Q: The target is a 3-keto-disaccharide hydrolase domain-containing protein from Planctomycetia.

Target sequence: MRTLLCFAAFALPSYVSAADADGFTPLFDGKTLDGWTFIVKPDKEGKKADPKTTWSVADGTIRCTGKPNGYMVTKNEFSDYVLRVKWRFPADGKGGNTGVLLHVQDEKYWPTSIEAQLLTGRAGDIFLTNPPDAKLDVDKSRQNPKLERQFFRLETKEPVEKKLGEWNEYEITCKGGDITLVINGVKVNEGKNGNLTKGRIALQSEGAEVHFKDVLVKKLK

Starting minibinder: KKTFAEKFLEELNKVSEKDVKKILKKNVVDKKGKSAKEVAKKLAEEDGEDGQSSQLPYIYSELLDAR

The predicted pose of the binder on its target:
Amino acid sequence: MRTLLCFAAFALPSYVSAADADGFTPLFDGKTLDGWTFIVKPDKEGKKADPKTTWSVADGTIRCTGKPNGYMVTKNEFSDYVLRVKWRFPADGKGGNTGVLLHVQDEKYWPTSIEAQLLTGRAGDIFLTNPPDAKLDVDKSRQNPKLERQFFRLETKEPVEKKLGEWNEYEITCKGGDITLVINGVKVNEGKNGNLTKGRIALQSEGAEVHFKDVLVKKLK
Amino acid sequence: KKTFAEKFLEELNKVSEKDVKKILKKNVVDKKGKSAKEVAKKLAEEDGEDGQSSQLPYIYSELLDAR
Repeated sequence: MRTLLCFAAFALPSYVSAADADGFTPLFDGKTLDGWTFIVKPDKEGKKADPKTTWSVADGTIRCTGKPNGYMVTKNEFSDYVLRVKWRFPADGKGGNTGVLLHVQDEKYWPTSIEAQLLTGRAGDIFLTNPPDAKLDVDKSRQNPKLERQFFRLETKEPVEKKLGEWNEYEITCKGGDITLVINGVKVNEGKNGNLTKGRIALQSEGAEVHFKDVLVKKLK
Repeated sequence: KKTFAEKFLEELNKVSEKDVKKILKKNVVDKKGKSAKEVAKKLAEEDGEDGQSSQLPYIYSELLDAR
């Protein structure tokens, strides 16, 4: 159901998230993880930990412990959009791995999707998850010859990531199967002619404590 | 052709126990075992066959750099 009013818990979801002046609406309200579903990798015995082991909200931020592996994913699907996500690794840590999963097709661990990578020092790499079900054309010179589903980000003269503890911003444009990645105002990757043109948006837990805020989406025409 | 897990194990064998330990610690690997190489081997066997995580590819890249 599509409406111009705010969302409600179990009443008809007859609400509309207010867009800002630039057309962005929040996917994260700063207080709850309403609107998201959680996928948790089972332990050796097939048991799934409570998602609160991994995901919580504090001080207007999403707090990911990095354990267990898994993701939080939007209940709604999106097609043509600009996504903004701020992330940081704790100042007193070593950084680590996380990712933004785009056009998520299922709830498998890991789901068919395109990953915008956030690994400390390598933010901006693209991974195809479950190729050939996920396809994207990226400049062949940036394809990893040792792992064909990985596409290296563009080289830059200066590091694009801020120091640990400082907030970084991803701006991700998804349009008609094309994907453009911008970090802190610098274009770091792009792919074209992707077969996935819509799906859910996810934030990954893969080992390291990481924080997210200002998760905003702007639908494109 | 070789799977990603097979490639991973080949490169793991070329790297010292001390360097593997550093690589696993840097990547916040939570798995326990008798040695760092044993832990890395288990990780590759459990997650490496389909090759879908981004964690294993980055560990692999560091193995290549450390050999």

A: All structures and outcomes here are computed, not measured.

Q: The first trial pairs G51W with Y58F. Gly51's backbone hydrogen-bonds to target Arg149, while Tyr58 rests against target Gln117, Leu119, Arg122 and Phe127 and hydrogen-bonds to Asp125. What happens?

A: Predicted affinity decreases sharply, and no reliable pose emerges. Phenylalanine lacks tyrosine's hydroxyl, and tryptophan may crowd the loop.

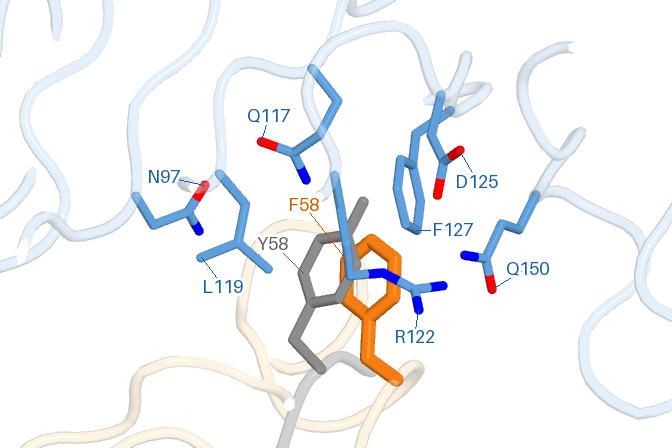
Y58F near target Asp125 and Phe127, with old side chains gray, new ones orange and target residues blue. Only one of the repeated predictions is pictured each time, with dashes for its possible hydrogen bonds; the text counts only contacts that most of the models share.

Q: What about S53M with Y58H? Ser53 touches target Trp110, and its backbone bonds to Arg149.

A: The pair is predicted to destabilize the complex greatly. The binder's placement is uncertain, so neither edit can be singled out.

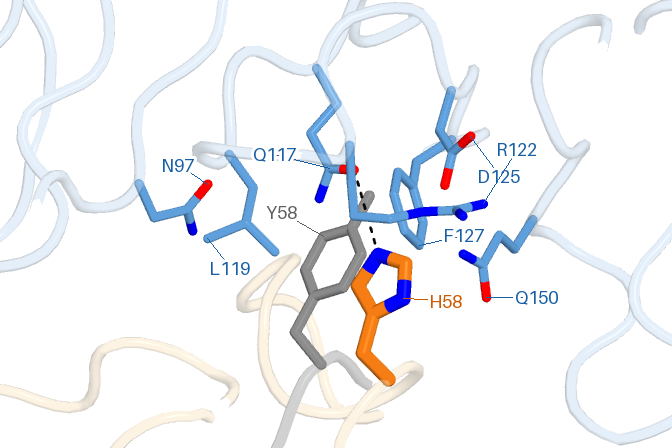
Y58H near target Gln117 and Asp125.

Q: And D47Y with Q52L? Asp47 forms a salt bridge with target Lys41; Gln52 lies against target Thr129 and Asn130, hydrogen-bonding to the latter's backbone.

A: Predicted affinity decreases steeply, with no dependable pose. Leucine cannot supply glutamine's side-chain hydrogen bond, which may contribute.

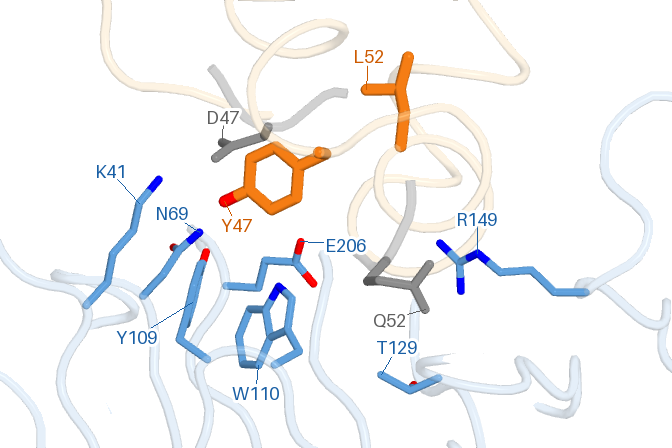
Overlay of Q52L and D47Y near target Lys41 and Thr129.

Q: K7G and Y58W change Lys7, which has no lasting target contact, and Tyr58 again. The result?

A: They are predicted to destabilize the complex. The pose is unresolved, but glycine could loosen the first helix, or tryptophan could fit poorly. The starting design remains the current lead.

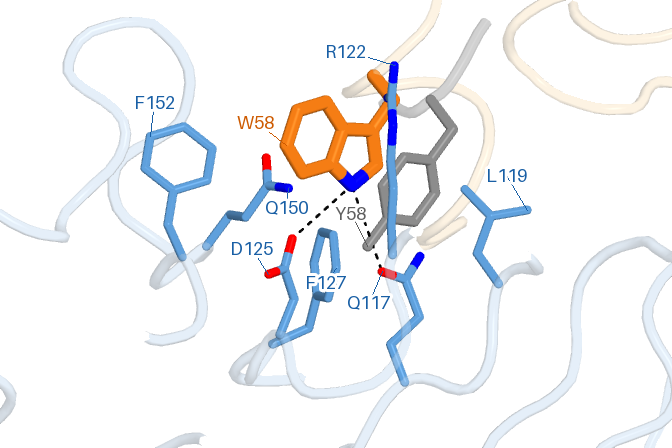
Y58W near target Phe127 and Gln150.

Q: D47L replaces the partner of target Lys41, and S61T changes a serine with no consistent contact. How do they fare?

A: Predicted affinity increases, making this the current lead. Leu47 only grazes target Asn69 and Glu206, but Thr61 hydrogen-bonds to target Asn144, and binder Asn27, Asp30 and Glu46 gain polar contacts. These may outweigh the lost salt bridge.

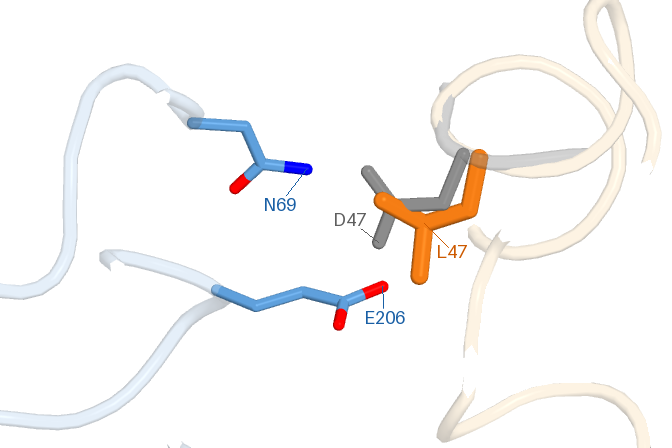
Overlay of D47L near target Asn69 and Glu206.

Q: Next, L47D reverses that lightly touching leucine, and L63M changes a residue without steady target contact. What follows?

A: This is predicted to stabilize the complex, and both edits carry forward. Asp47 regains target Lys41 and hydrogen-bonds to Asn69, while Met63 makes no lasting contact. The restored charge pair is the likelier cause, suggesting the previous gain came despite Leu47.

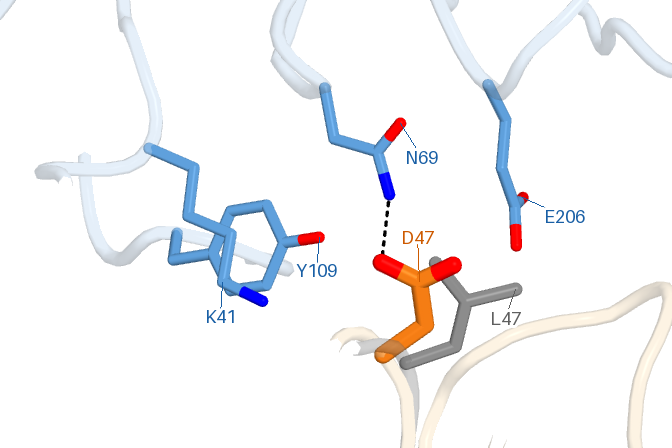
L47D near target Lys41 and Asn69.

Q: What of Q55V and P57N? Gln55 sits against target Asn97, and Pro57 against target Phe127 and Leu147.

A: Predicted affinity increases, and this becomes the current lead. Val55 just brushes target Asn97 and Glu206; Asn57 keeps Leu147 and hydrogen-bonds to Arg149. That bond may help, although binder Ser53, Ser54 and Thr61 each lose one.

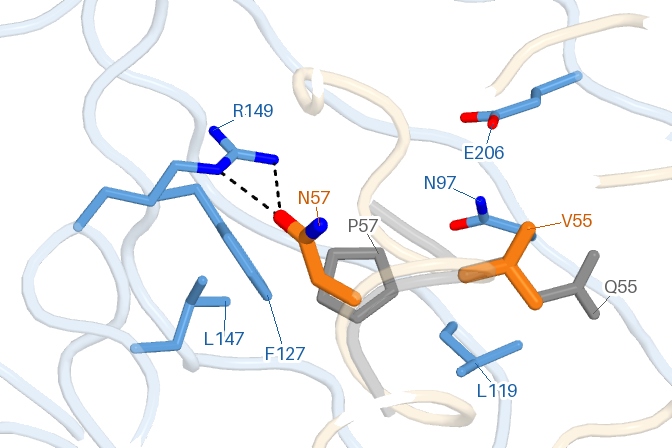
P57N and Q55V near target Asn97, Leu147 and Arg149.

Q: E46Q and N57D alter Glu46, whose backbone bonds to target Lys41, and that new asparagine. What is the effect?

A: The complex is predicted to be destabilized. Gln46 keeps the backbone bond and Asp57 forms a salt bridge with target Arg149, but binder Asp47 loses a hydrogen bond to target Tyr109. A charge beside the target's nonpolar Phe127 and Leu147 may cost more than it returns.

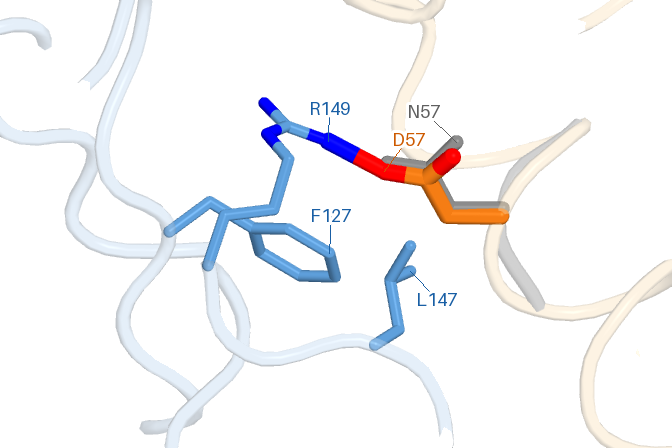
N57D near target Phe127, Leu147 and Arg149.

Q: And Y58M with E62N? Tyr58 now also touches target Gln150, and Glu62 pairs with target Arg122.

A: Predicted affinity decreases. Met58 still meets target Leu119, Phe127 and Gln150 but cannot bond to Asp125, and Asn62 loses the salt bridge. Both polar links plausibly matter.

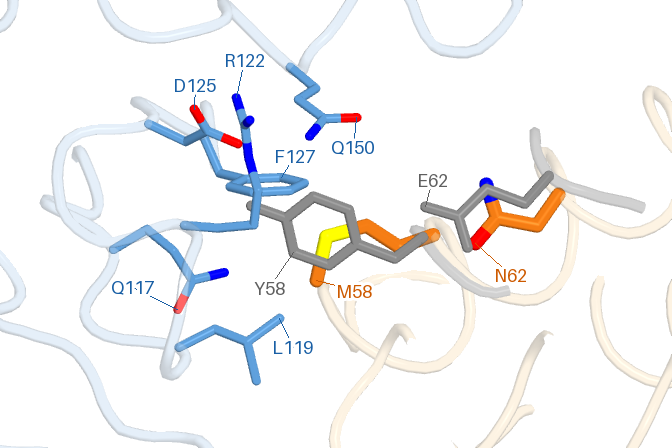
Y58M and E62N near target Arg122 and Asp125.

Q: How about V28L and S53T? Val28 nestles against target Lys94, Gly95, Gly96 and Leu119, while Ser53 now hydrogen-bonds to target Glu206.

A: A large decrease in affinity is predicted, without a trustworthy pose. One or both loop positions may lack room for a larger side chain.

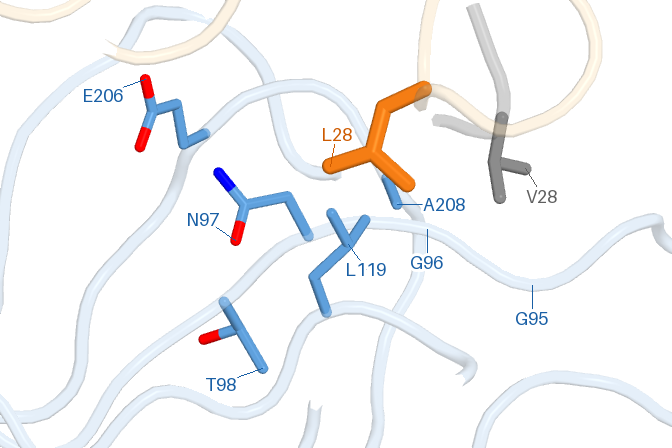
Overlay of V28L near target Gly95, Gly96 and Leu119.

Q: N57P restores proline at the contact with target Leu147 and Arg149, and T61V changes a threonine lying against target Lys146 and Leu147. The outcome?

A: Together they are predicted to destabilize the complex strongly. Pro57 touches target Phe127 and Leu147 without bonding to Arg149, and Val61 retains only Lys146. Earlier leads contained proline, so losing threonine may share the blame.

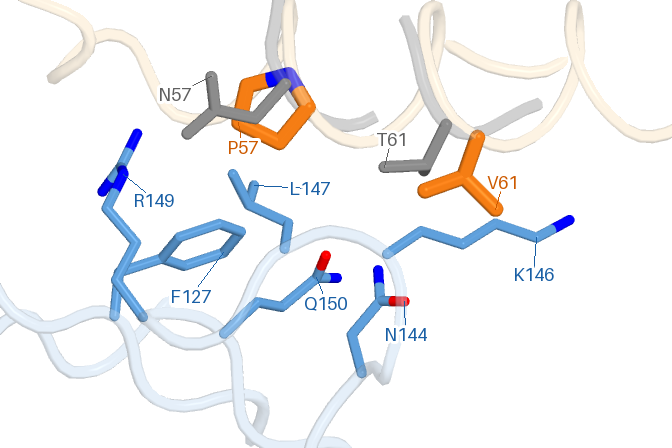
N57P and T61V near target Lys146, Leu147 and Arg149.

Q: What about K26F with S54A? Lys26 lies near the similarly charged target Arg122; Ser54 hydrogen-bonds to target Asn97 and Gln117 and touches Phe127.

A: Predicted affinity decreases greatly, and no convincing pose remains. Losing serine's hydroxyl probably outweighs any relief from repulsion, though phenylalanine could also hurt.

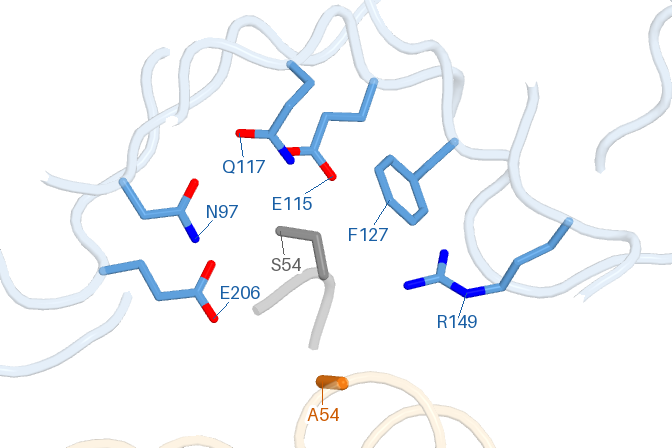
Overlay of S54A near target Asn97 and Gln117.

Q: Y58H returns, replacing the partner of target Asp125, alongside L64M, where leucine touches target Lys146. What happens?

A: The predicted destabilization of the complex is large. Met64 keeps its contact, and His58 hydrogen-bonds to target Gln117, Arg122 and Gln150 but misses Asp125. The new bonds apparently cannot replace tyrosine's reach and fit.

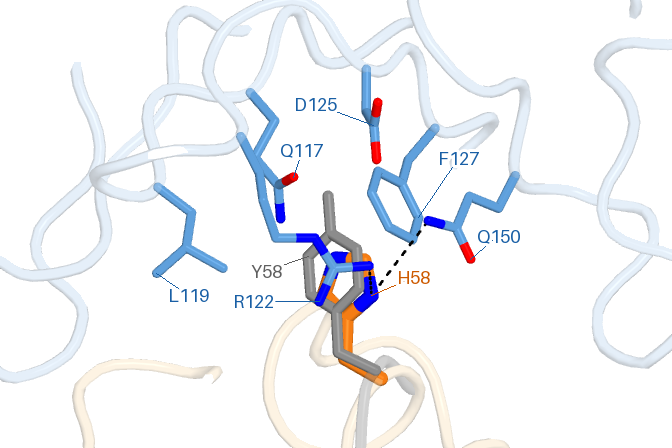
Y58H near target Gln117, Arg122, Asp125 and Gln150.

Q: And S53H with Y58K, changing the residues bonded to target Glu206 and Asp125?

A: Predicted affinity decreases. His53 still bonds to target Glu206, and Lys58 forms a salt bridge with Asp125 but approaches the positive Arg122. That repulsion, the missing ring and binder Gln52's reduced contacts may all contribute.

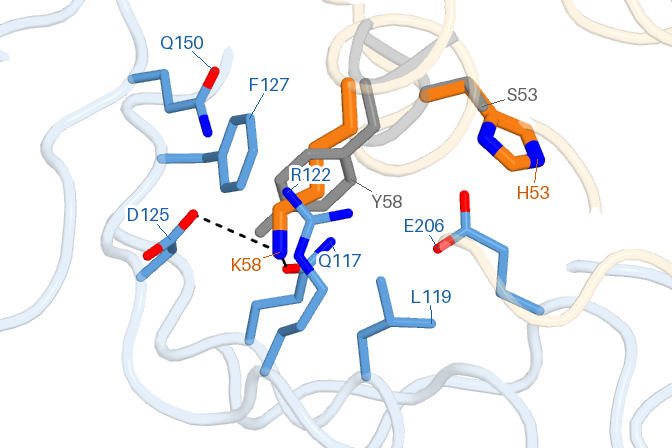
Y58K and S53H near target Arg122, Asp125 and Glu206.

Q: V55Y and N57Q enlarge a valine skimming target Asn97 and Glu206, and the asparagine bonded to target Arg149. How does that go?

A: It is predicted to destabilize the complex severely. Tyr55 lies against target Asn97 and Leu119, while Gln57 keeps only Leu147. Glutamine may be too long to make the Arg149 bond, and tyrosine may crowd its site.

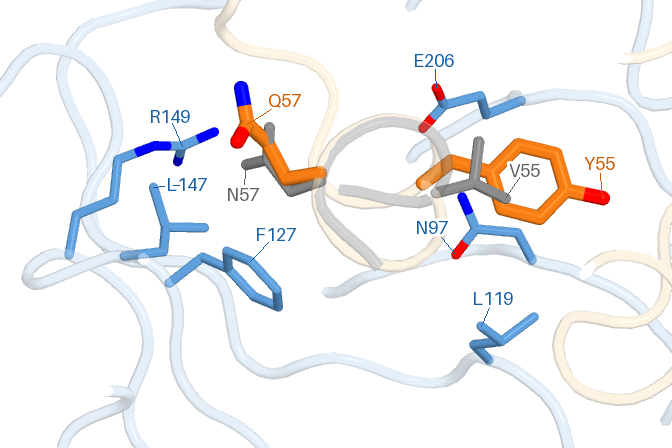
N57Q and V55Y near target Asn97, Leu119 and Arg149.

Q: What about V28W and Y58W, replacing the valine against target Gly95 and Gly96 and the tyrosine against Phe127?

A: Predicted affinity decreases substantially. Trp28 trades target Leu119 for Thr120, bonding to its backbone. Trp58 touches only target Gln150 and Phe152, suggesting it is too bulky for tyrosine's pocket.

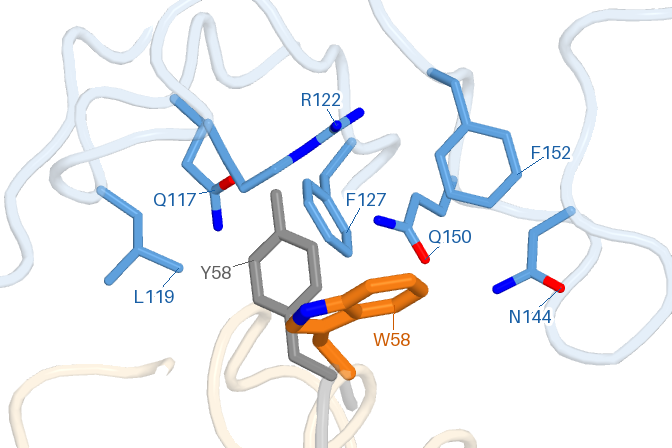
Y58W near target Phe127, Gln150 and Phe152.

Q: Which design is best overall?

A: The one carrying Q55V, P57N, S61T and L63M, with Asp47 restored. Its predicted affinity is far above the start's, and its interface is modelled with confidence.

Final sequence: KKTFAEKFLEELNKVSEKDVKKILKKNVVDKKGKSAKEVAKKLAEEDGEDGQSSVLNYIYTEMLDAR

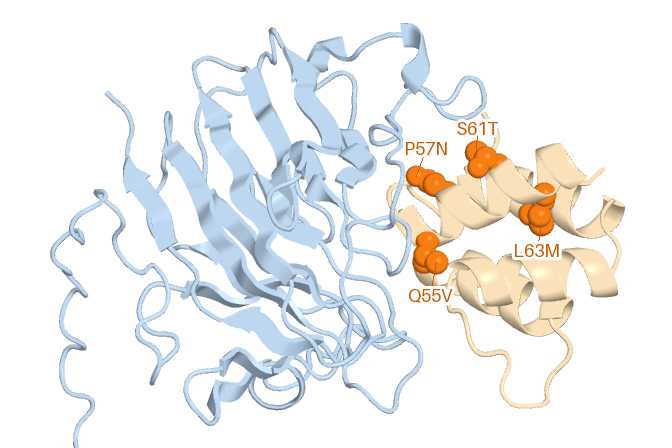
The final complex, with the target pale blue, the binder pale orange and changed side chains as orange spheres.

Q: What does this target want from a binder?

A: Every trial pairs two edits, so individual preferences are inferences. The predictions favor binder Tyr58, with its ring against target Leu119 and Phe127 and its hydroxyl reaching Asp125. They also favor a small hydroxyl at 54 for target Asn97 and Gln117, and a short, neutral amide at 57 for target Arg149.

Around that core, they favor binder Gln52 against target Asn130, Thr61 against target Lys146 and Leu147, and acidic residues at 47 and 62 facing target Lys41 and Arg122. They argue against replacing Tyr58, putting a charge at 57, or enlarging binder residues 28, 51, 53 and 55.